Student: The nanobody covers a patch of strands, loops and helix on transcription elongation factor Spt5 from Methanocaldococcus jannaschii.

The target sequence is: MIFAVRTMVGQEKNIAGLMASRAEKEQLDVYSILASESLKGYVLVEAETKGDVEELIKGMPRVRGIVPGTIAIEEIEPLLTPKKIIENIEKGDVVEIIAGPFKGERAKVIRVDKHKEEVTLELENAAVPIPITLPVEGVKIVSKHKD

The starting nanobody, numbered sequentially along its chain, is: QVQLVESGGGVVQPGRSLRLSCAASGFFFSLFDMGWYRQAPGKQRELVASISNDGSSTYYADSVKGRFTISRDNSKNTMYLQMNSLKPEDTAVYYCAKLGGGGGGSSETVWGQGTQVTVSS

Modelled complex:
Amino acid sequence: MIFAVRTMVGQEKNIAGLMASRAEKEQLDVYSILASESLKGYVLVEAETKGDVEELIKGMPRVRGIVPGTIAIEEIEPLLTPKKIIENIEKGDVVEIIAGPFKGERAKVIRVDKHKEEVTLELENAAVPIPITLPVEGVKIVSKHKD
Amino acid sequence: QVQLVESGGGVVQPGRSLRLSCAASGFFFSLFDMGWYRQAPGKQRELVASISNDGSSTYYADSVKGRFTISRDNSKNTMYLQMNSLKPEDTAVYYCAKLGGGGGGSSETVWGQGTQVTVSS
């Protein structure tokens, strides 16, 4: 069963880490813990019973309670699918690379492959003549293109 | 963006029934309490009924208790108001409202556009 735990906004990842540590240490029937930036002020917890979640959060600071009822997996599915950055990323956009050896570099999008969920980039300070292809999850938009 | 779209309003004779629907989008519907409010001309908007996020608790104004039934279907992101034994006094614009988070969470109330219910003749 999946429960929503209401938390102080901004504390979701910290609380999820505390939950993971306590669940392991106390051998609670907690199967997964999700802190999503798309769902501020909540941490989702998969557990055998509500009682396992009550024990998990007992005395934990910055936790405000368990939302009544359970969450259907269909409601969680959008949180598990990365925002389709490819739907927003277009040729000519300026992006920042957020992972790998080019982390922190800015680049212009020269091609978008929606089927592979990849973008081909030209680095802003390029001494490299060959374009770089990265997954869409490896970039973030800095500015939108202009015709 | 939170969107609440009411439907099912209309003009009916006294004693008849209507069922209002509220289609919700732009937020995690099953985490929030919901309500129906109404506003008659020249009156303040008043709470008619509310329902907890999981549907386990309901509230009704005294004026509608026993005649109206609030419900929700979290799989369809929809809330309902079944209005039986309608009276001319029930004539108002009915609003869907997103209330606070379940389990005592607070948040700013968000309103739909409203649907007109007129009980006459």
């Amino acid at each position: 069963m999946i429960f929503a735990v209401r938390t102080m906004v901004g504390q979701e990842k910290n609380i999820a880490g505390l939950m993971a540590s306590r669940a392991e240490k106390e051998q609670l029937d907690v199967y997964s813990i999700l802190a999503s930036e798309s769902l501020k002020g909540y941490v989702l917890v998969e557990a055998e019973t509500k009682g396992d979640v009550e024990e998990l959060i007992k005395g934990m600071p910055r936790v405000r309670g368990i939302v009544p009822g359970t969450i259907a997996i269909e409601e969680i599915e959008p949180l598990l699918t990365p925002k389709k950055i490819i739907e927003n990323i277009e040729k000519g956009d300026v992006v920042e690379i957020i992972a790998g050896p080019f982390k922190g570099e800015r680049a212009k999008v020269i091609r978008v492959d929606k089927h592979k969920e990849e973008v081909t980039l030209e680095l802003e300070n390029a001494a490299v003549p060959i374009p770089i292809t990265l997954p869409v999850e490896g970039v973030k938009i800095v500015s939108k293109h202009k015709d | 963006q939170v969107q609440l779209v009411e439907s099912g309003g209309g003009v009916v004779q006294p004693g008849r029934s209507l069922r209002l629907s509220c289609a919700a989008s732009g937020f995690f519907f099953s985490l929030f309490d919901m309500g129906w409010y109404r506003q008659a001309p020249g009156k303040q908007r008043e709470l008619v009924a509310s329902i907890s996020n999981d549907g386990s608790s309901t509230y009704y104004a005294d004026s509608v208790k026993g005649r109206f039934t609030i419900s929700r279907d979290n799989s369809k992101n929809t809330m309902y108001l079944q209005m039986n034994s309608l009276k001319p006094e029930d004539t108002a614009v009915y609003y869907c409202a997103k209330l606070g988070g379940g389990g005592g969470g607070s948040s700013e109330t968000v309103w739909g556009q409203g649907t007109q219910v007129t009980v006459s003749s």

How do they meet?

Tutor: The structures here are models, so every contact and binding outcome is computed rather than measured. In the binder's CDR1 loop, F28 rests against target L39, I71, E75 and L79, S30 hydrogen-bonds to E75, and L31 touches L39, Y42, V67 and I71. In CDR2, N53 hydrogen-bonds to the backbone of target P68, and D54 leans on that proline.

Student: What does the binder swap L31->W do?

Tutor: Predicted binding is far weaker. Leucine's contacts give way to an uncertain placement, suggesting that tryptophan is too bulky for that hydrophobic patch.

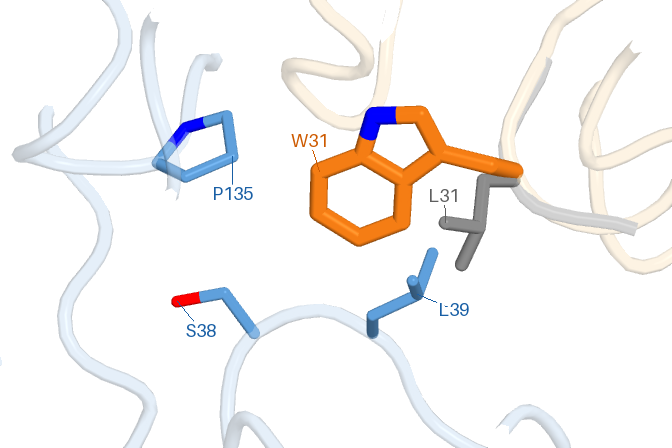
L31->W is overlaid near target S38, L39 and P135, with the old side chain gray, the new one orange and target residues blue. Here and below, any dashes link polar atoms that lie close in one sampled model; the discussion ignores those that don't recur across predictions.

Student: And N53->W?

Tutor: It scores far below the start. Tryptophan removes the small amide that bonds to target P68, and no reliable binding arrangement emerges.

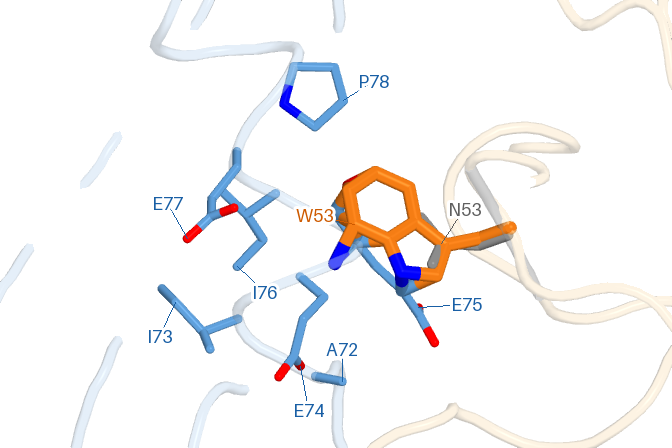
N53->W is overlaid beside target A72 through P78.

Student: What about F28->L + L31->I?

Tutor: Computed binding goes up, making this the running best. Binder L28 keeps target L39, E75 and L79, trading I71 for L44 and I76. Binder I31 retains leucine's partners and adds A4. The binder also gains a hydrogen bond from its F29 backbone to target E75, and contact between its F32 and target Y42. These aliphatic shapes may let CDR1 settle more closely, though this candidate cannot separate the swaps.

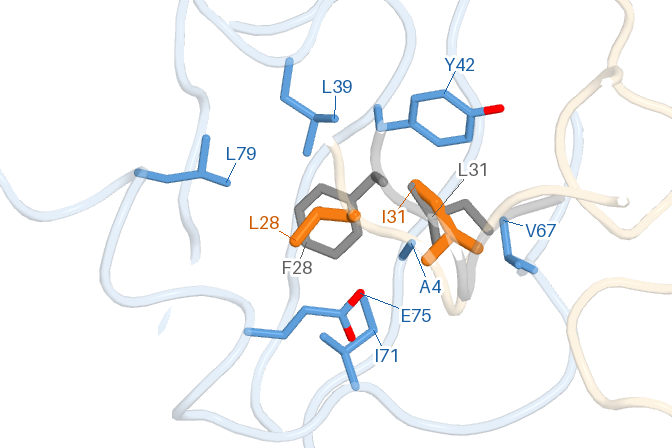
F28->L + L31->I is shown with target A4, L39, Y42, V67, I71, E75 and L79.

Student: From there, how does I31->F fare?

Tutor: It is far inferior by the score, with no dependable placement. The space isoleucine fills among target A4, L39, Y42, V67 and I71 probably cannot take a ring.

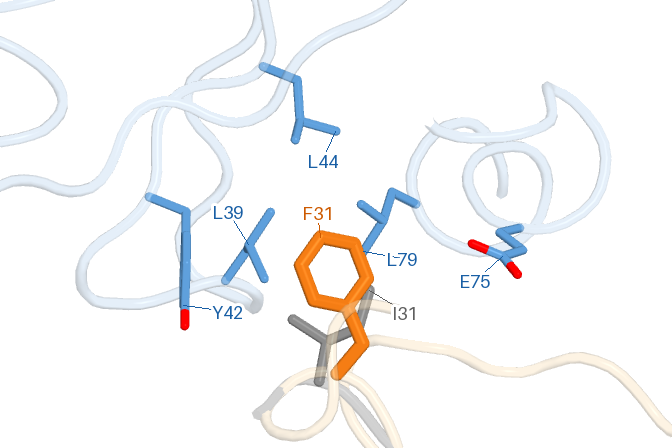
I31->F is overlaid near target L39, Y42 and L44.

Student: And I31->W?

Tutor: It is predicted to bind far more weakly. Isoleucine's packing has no credible replacement, again suggesting a size limit.

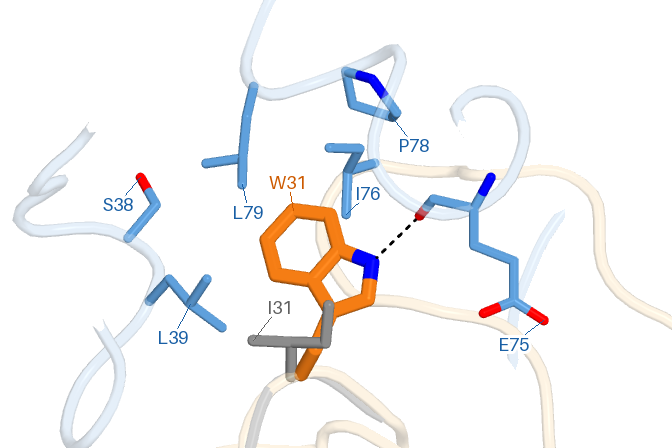
I31->W is overlaid near target L39, E75 and L79.

Student: What happens with S30->R?

Tutor: Computed binding goes down sharply. Serine bonds to target E75 through both backbone and side chain, whereas the arginine candidate has no convincing fit. Despite arginine's complementary charge, its length may spoil that close geometry.

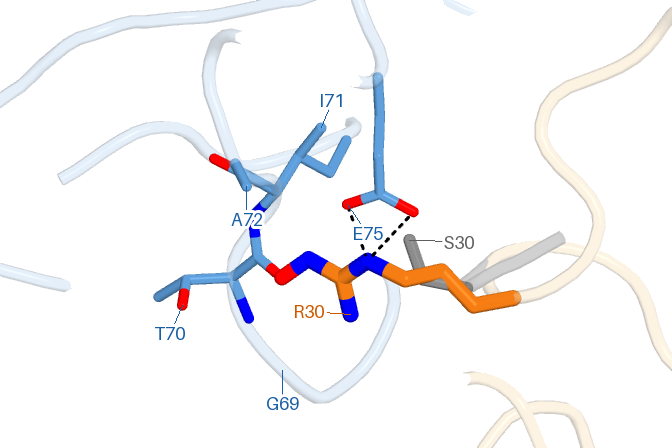
S30->R appears with target T70, I71 and E75.

Student: What about going back with I31->L?

Tutor: Predicted binding is probably weaker. Leucine loses target A4 and I71, while binder L28 loses L44 and binder F32 loses Y42. New backbone hydrogen bonds from CDR3 glycines to target R6 and Y42 apparently do not compensate. Isoleucine, branching nearer the backbone, may fit better, and it stays.

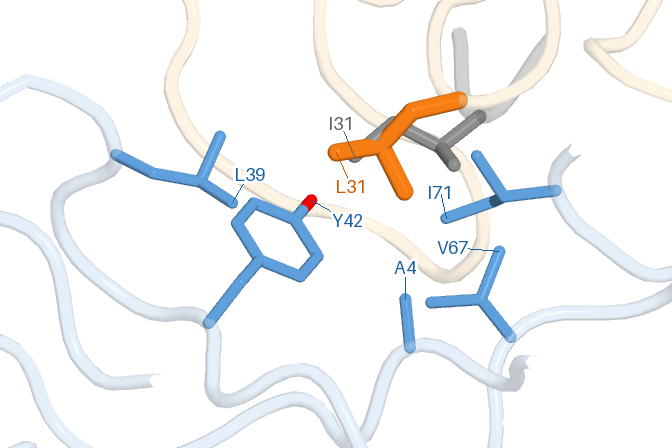
I31->L is shown among target A4, L39, Y42, V67 and I71.

Student: How about L28->I + S30->G?

Tutor: That scores far below the running best, and its position on the target is unresolved. Glycine removes the hydroxyl that bonds to target E75, while isoleucine reshapes a hydrophobic contact. Either could be responsible.

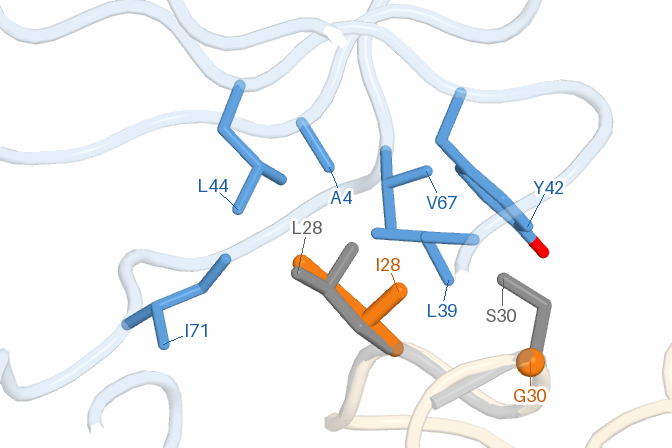
L28->I + S30->G is overlaid near target L39, Y42, L44 and I71.

Student: And S30->R + G102->F?

Tutor: Predicted binding is much weaker, without a trustworthy arrangement. In CDR3, G102 only grazes target R6, V67 and P68. Since S30->R alone is already very costly, phenylalanine's effect is unclear.

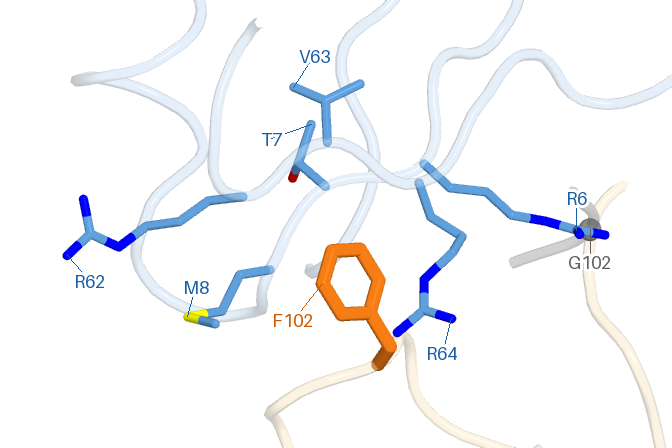
G102->F is overlaid near target R6, M8 and R64.

Student: What does S107->D do?

Tutor: This candidate is predicted to bind more tightly and becomes the running best. The CDR3 serine has no steady partner, but aspartate lies against target Y42 and hydrogen-bonds to it. A carboxylate is a good acceptor for a tyrosine hydroxyl, which may explain the gain.

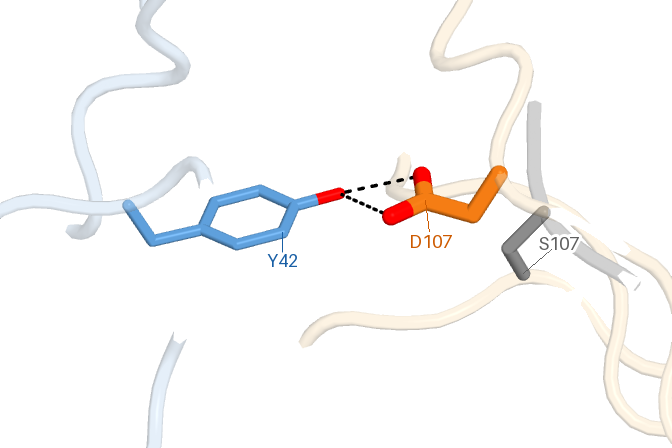
S107->D is shown beside target Y42.

Student: What about L28->S + I31->D?

Tutor: Computed binding goes far down, and no clear placement remains. Binder L28 covers target L39, L44 and L79, while I31 covers A4, Y42, V67 and I71. Polar replacements probably suit this greasy surface poorly, since burying them costs their bonds to water.

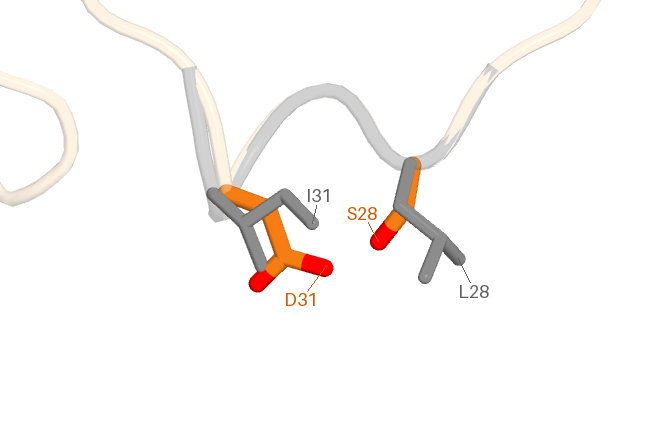
L28->S + I31->D is overlaid, with no target residue close enough to draw.

Student: And G103->E?

Tutor: It scores far below the running best. The CDR3 glycine only brushes target R6 and P68, whereas glutamate forms a salt bridge with R6 and touches R64. Further contacts appear with target L39 and V9, but binder G101 loses its backbone hydrogen bond to Y42. The contacts alone do not explain so large a drop; perhaps the loop needs glycine's flexibility.

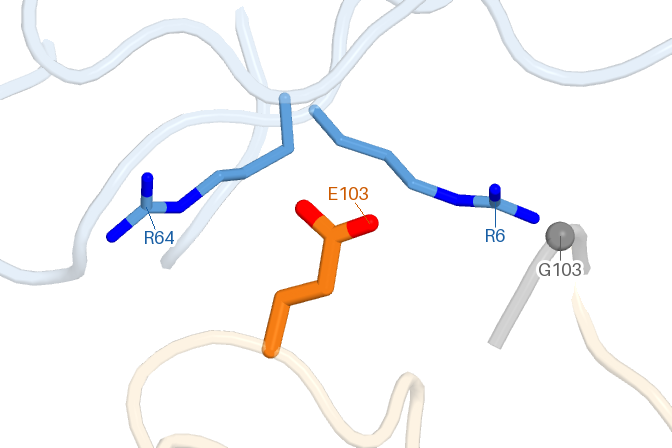
G103->E is overlaid beside target R6 and R64.

Student: How does F29->N compare?

Tutor: It is inferior by the score. The backbone bond to target E75 persists, and binder I31 and F32 gain contact with L39, so the contacts leave the decline unexplained.

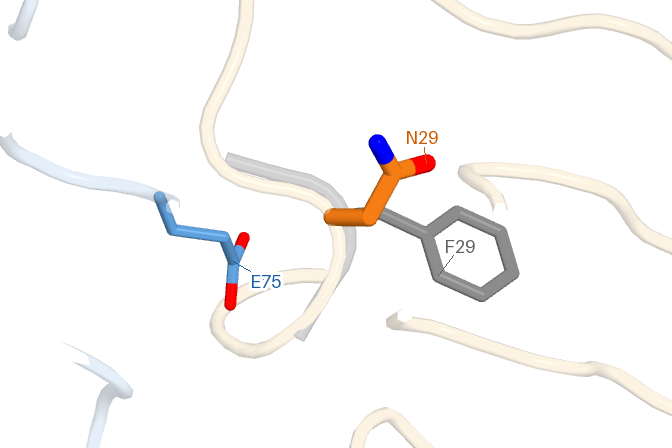
F29->N appears beside target E75.

Student: What about S30->L + D107->G?

Tutor: Predicted binding is far weaker, with no reliable fit. The pair removes side chains that hydrogen-bond to target E75 and Y42, and both losses may matter.

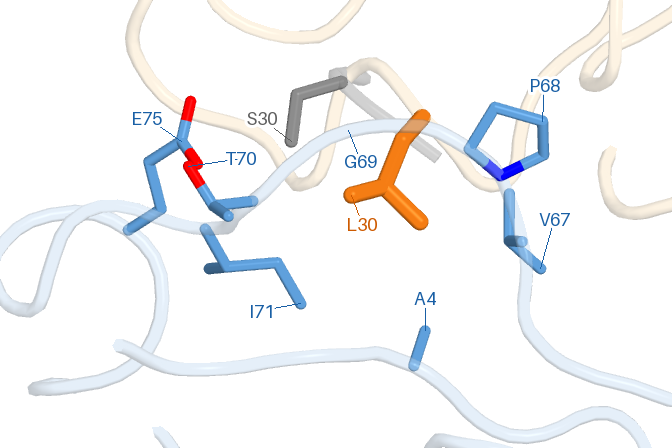
S30->L is shown near target V67, I71 and E75.

Student: And L28->I alone?

Tutor: It scores slightly above the running best and takes its place. Isoleucine keeps target L39, E75 and L79 and exchanges L44 for I71, while binder I31 regains L39. This looks like a small packing adjustment, and it points to S30->G as the likelier problem in the earlier pair.

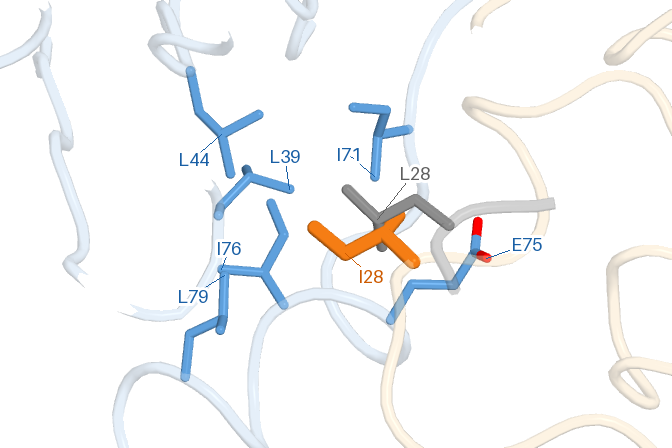
L28->I is shown among target L39, L44, I71, E75 and L79.

Student: What does S30->L do by itself?

Tutor: Computed binding goes down steeply. The binder sits differently, with leucine against target V67, G69 and I71 and serine's bonds to E75 gone. Hydrophobic contact apparently cannot replace that polar anchor.

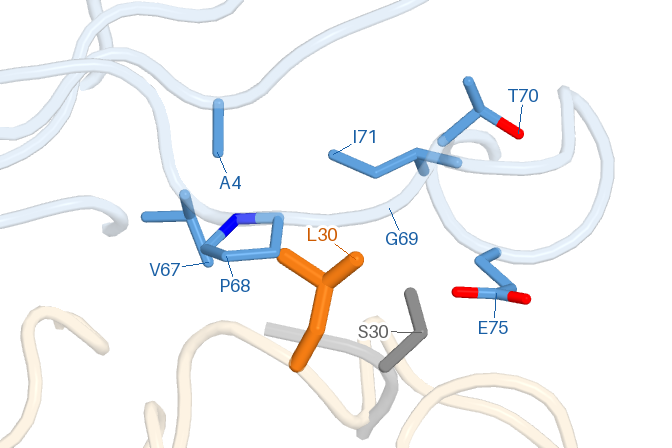
S30->L appears with target V67, G69, I71 and E75.

Student: How about F32->L + G102->W?

Tutor: The pair is far inferior by the score. Binder L32 scarcely reaches target Y42, where phenylalanine rests, and W102 merely skims R64 instead of V67 and P68. The binder shifts: its Q1 meets target I98 and its F27 meets L39 and Y42, but I28 loses target L79, and F29 and S30 lose their backbone bonds to E75. Dislodging CDR1 is a plausible cause, though neither swap is isolated.

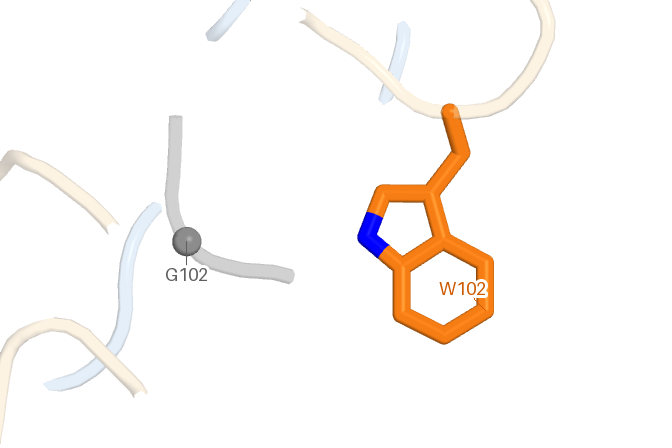
G102->W is overlaid, with no target residue near enough to show.

Student: And F29->R?

Tutor: It is predicted to bind more weakly. The backbone still bonds to target E75, no salt bridge appears, and binder F32 gains L39. As with asparagine, the contacts offer no explanation; phenylalanine might support the loop's own shape.

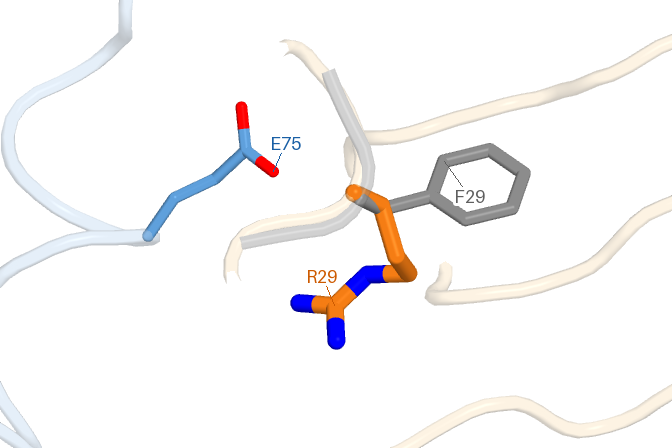
F29->R is shown beside target E75.

Student: Which design comes out best overall?

Tutor: The one carrying F28->I + L31->I + S107->D. It scores far above the start, and its predicted interface is moderately confident.

Its sequence is: QVQLVESGGGVVQPGRSLRLSCAASGFIFSIFDMGWYRQAPGKQRELVASISNDGSSTYYADSVKGRFTISRDNSKNTMYLQMNSLKPEDTAVYYCAKLGGGGGGSDETVWGQGTQVTVSS

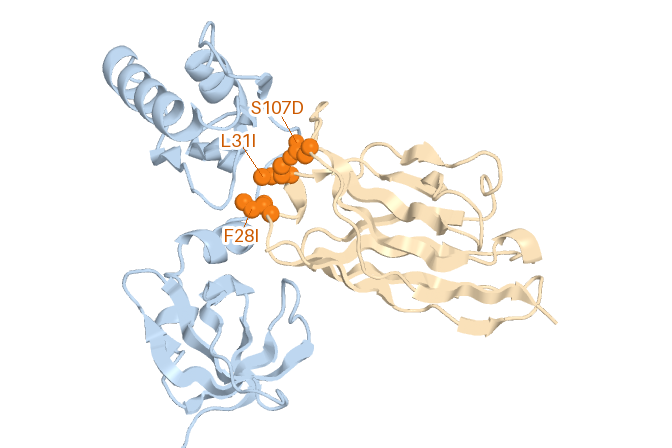
The final complex shows the target in pale blue and the binder in pale orange, with side chains changed from the start as orange spheres.

Student: So what does this target want from a binder?

Tutor: The predictions favor an interface carried by CDR1. Binder positions 28 and 31 suit branched aliphatic side chains over target A4, L39, Y42, V67, I71 and L79, with isoleucine slightly ahead of leucine at 28 and probably ahead at 31. Between them, the S30 hydroxyl and the backbones of F29 and S30 hold target E75. Binder F32 rests on Y42, and N53 bonds to the P68 backbone. Aspartate is favored at binder 107, although its bond to Y42 is not evident in the final model.

The predictions disfavor aromatic rings at 31, making 28 and 31 polar together, replacing S30, asparagine or arginine at 29, tryptophan at 53 and glutamate at 103. Extra contacts, even a salt bridge, do not guarantee stronger predicted binding.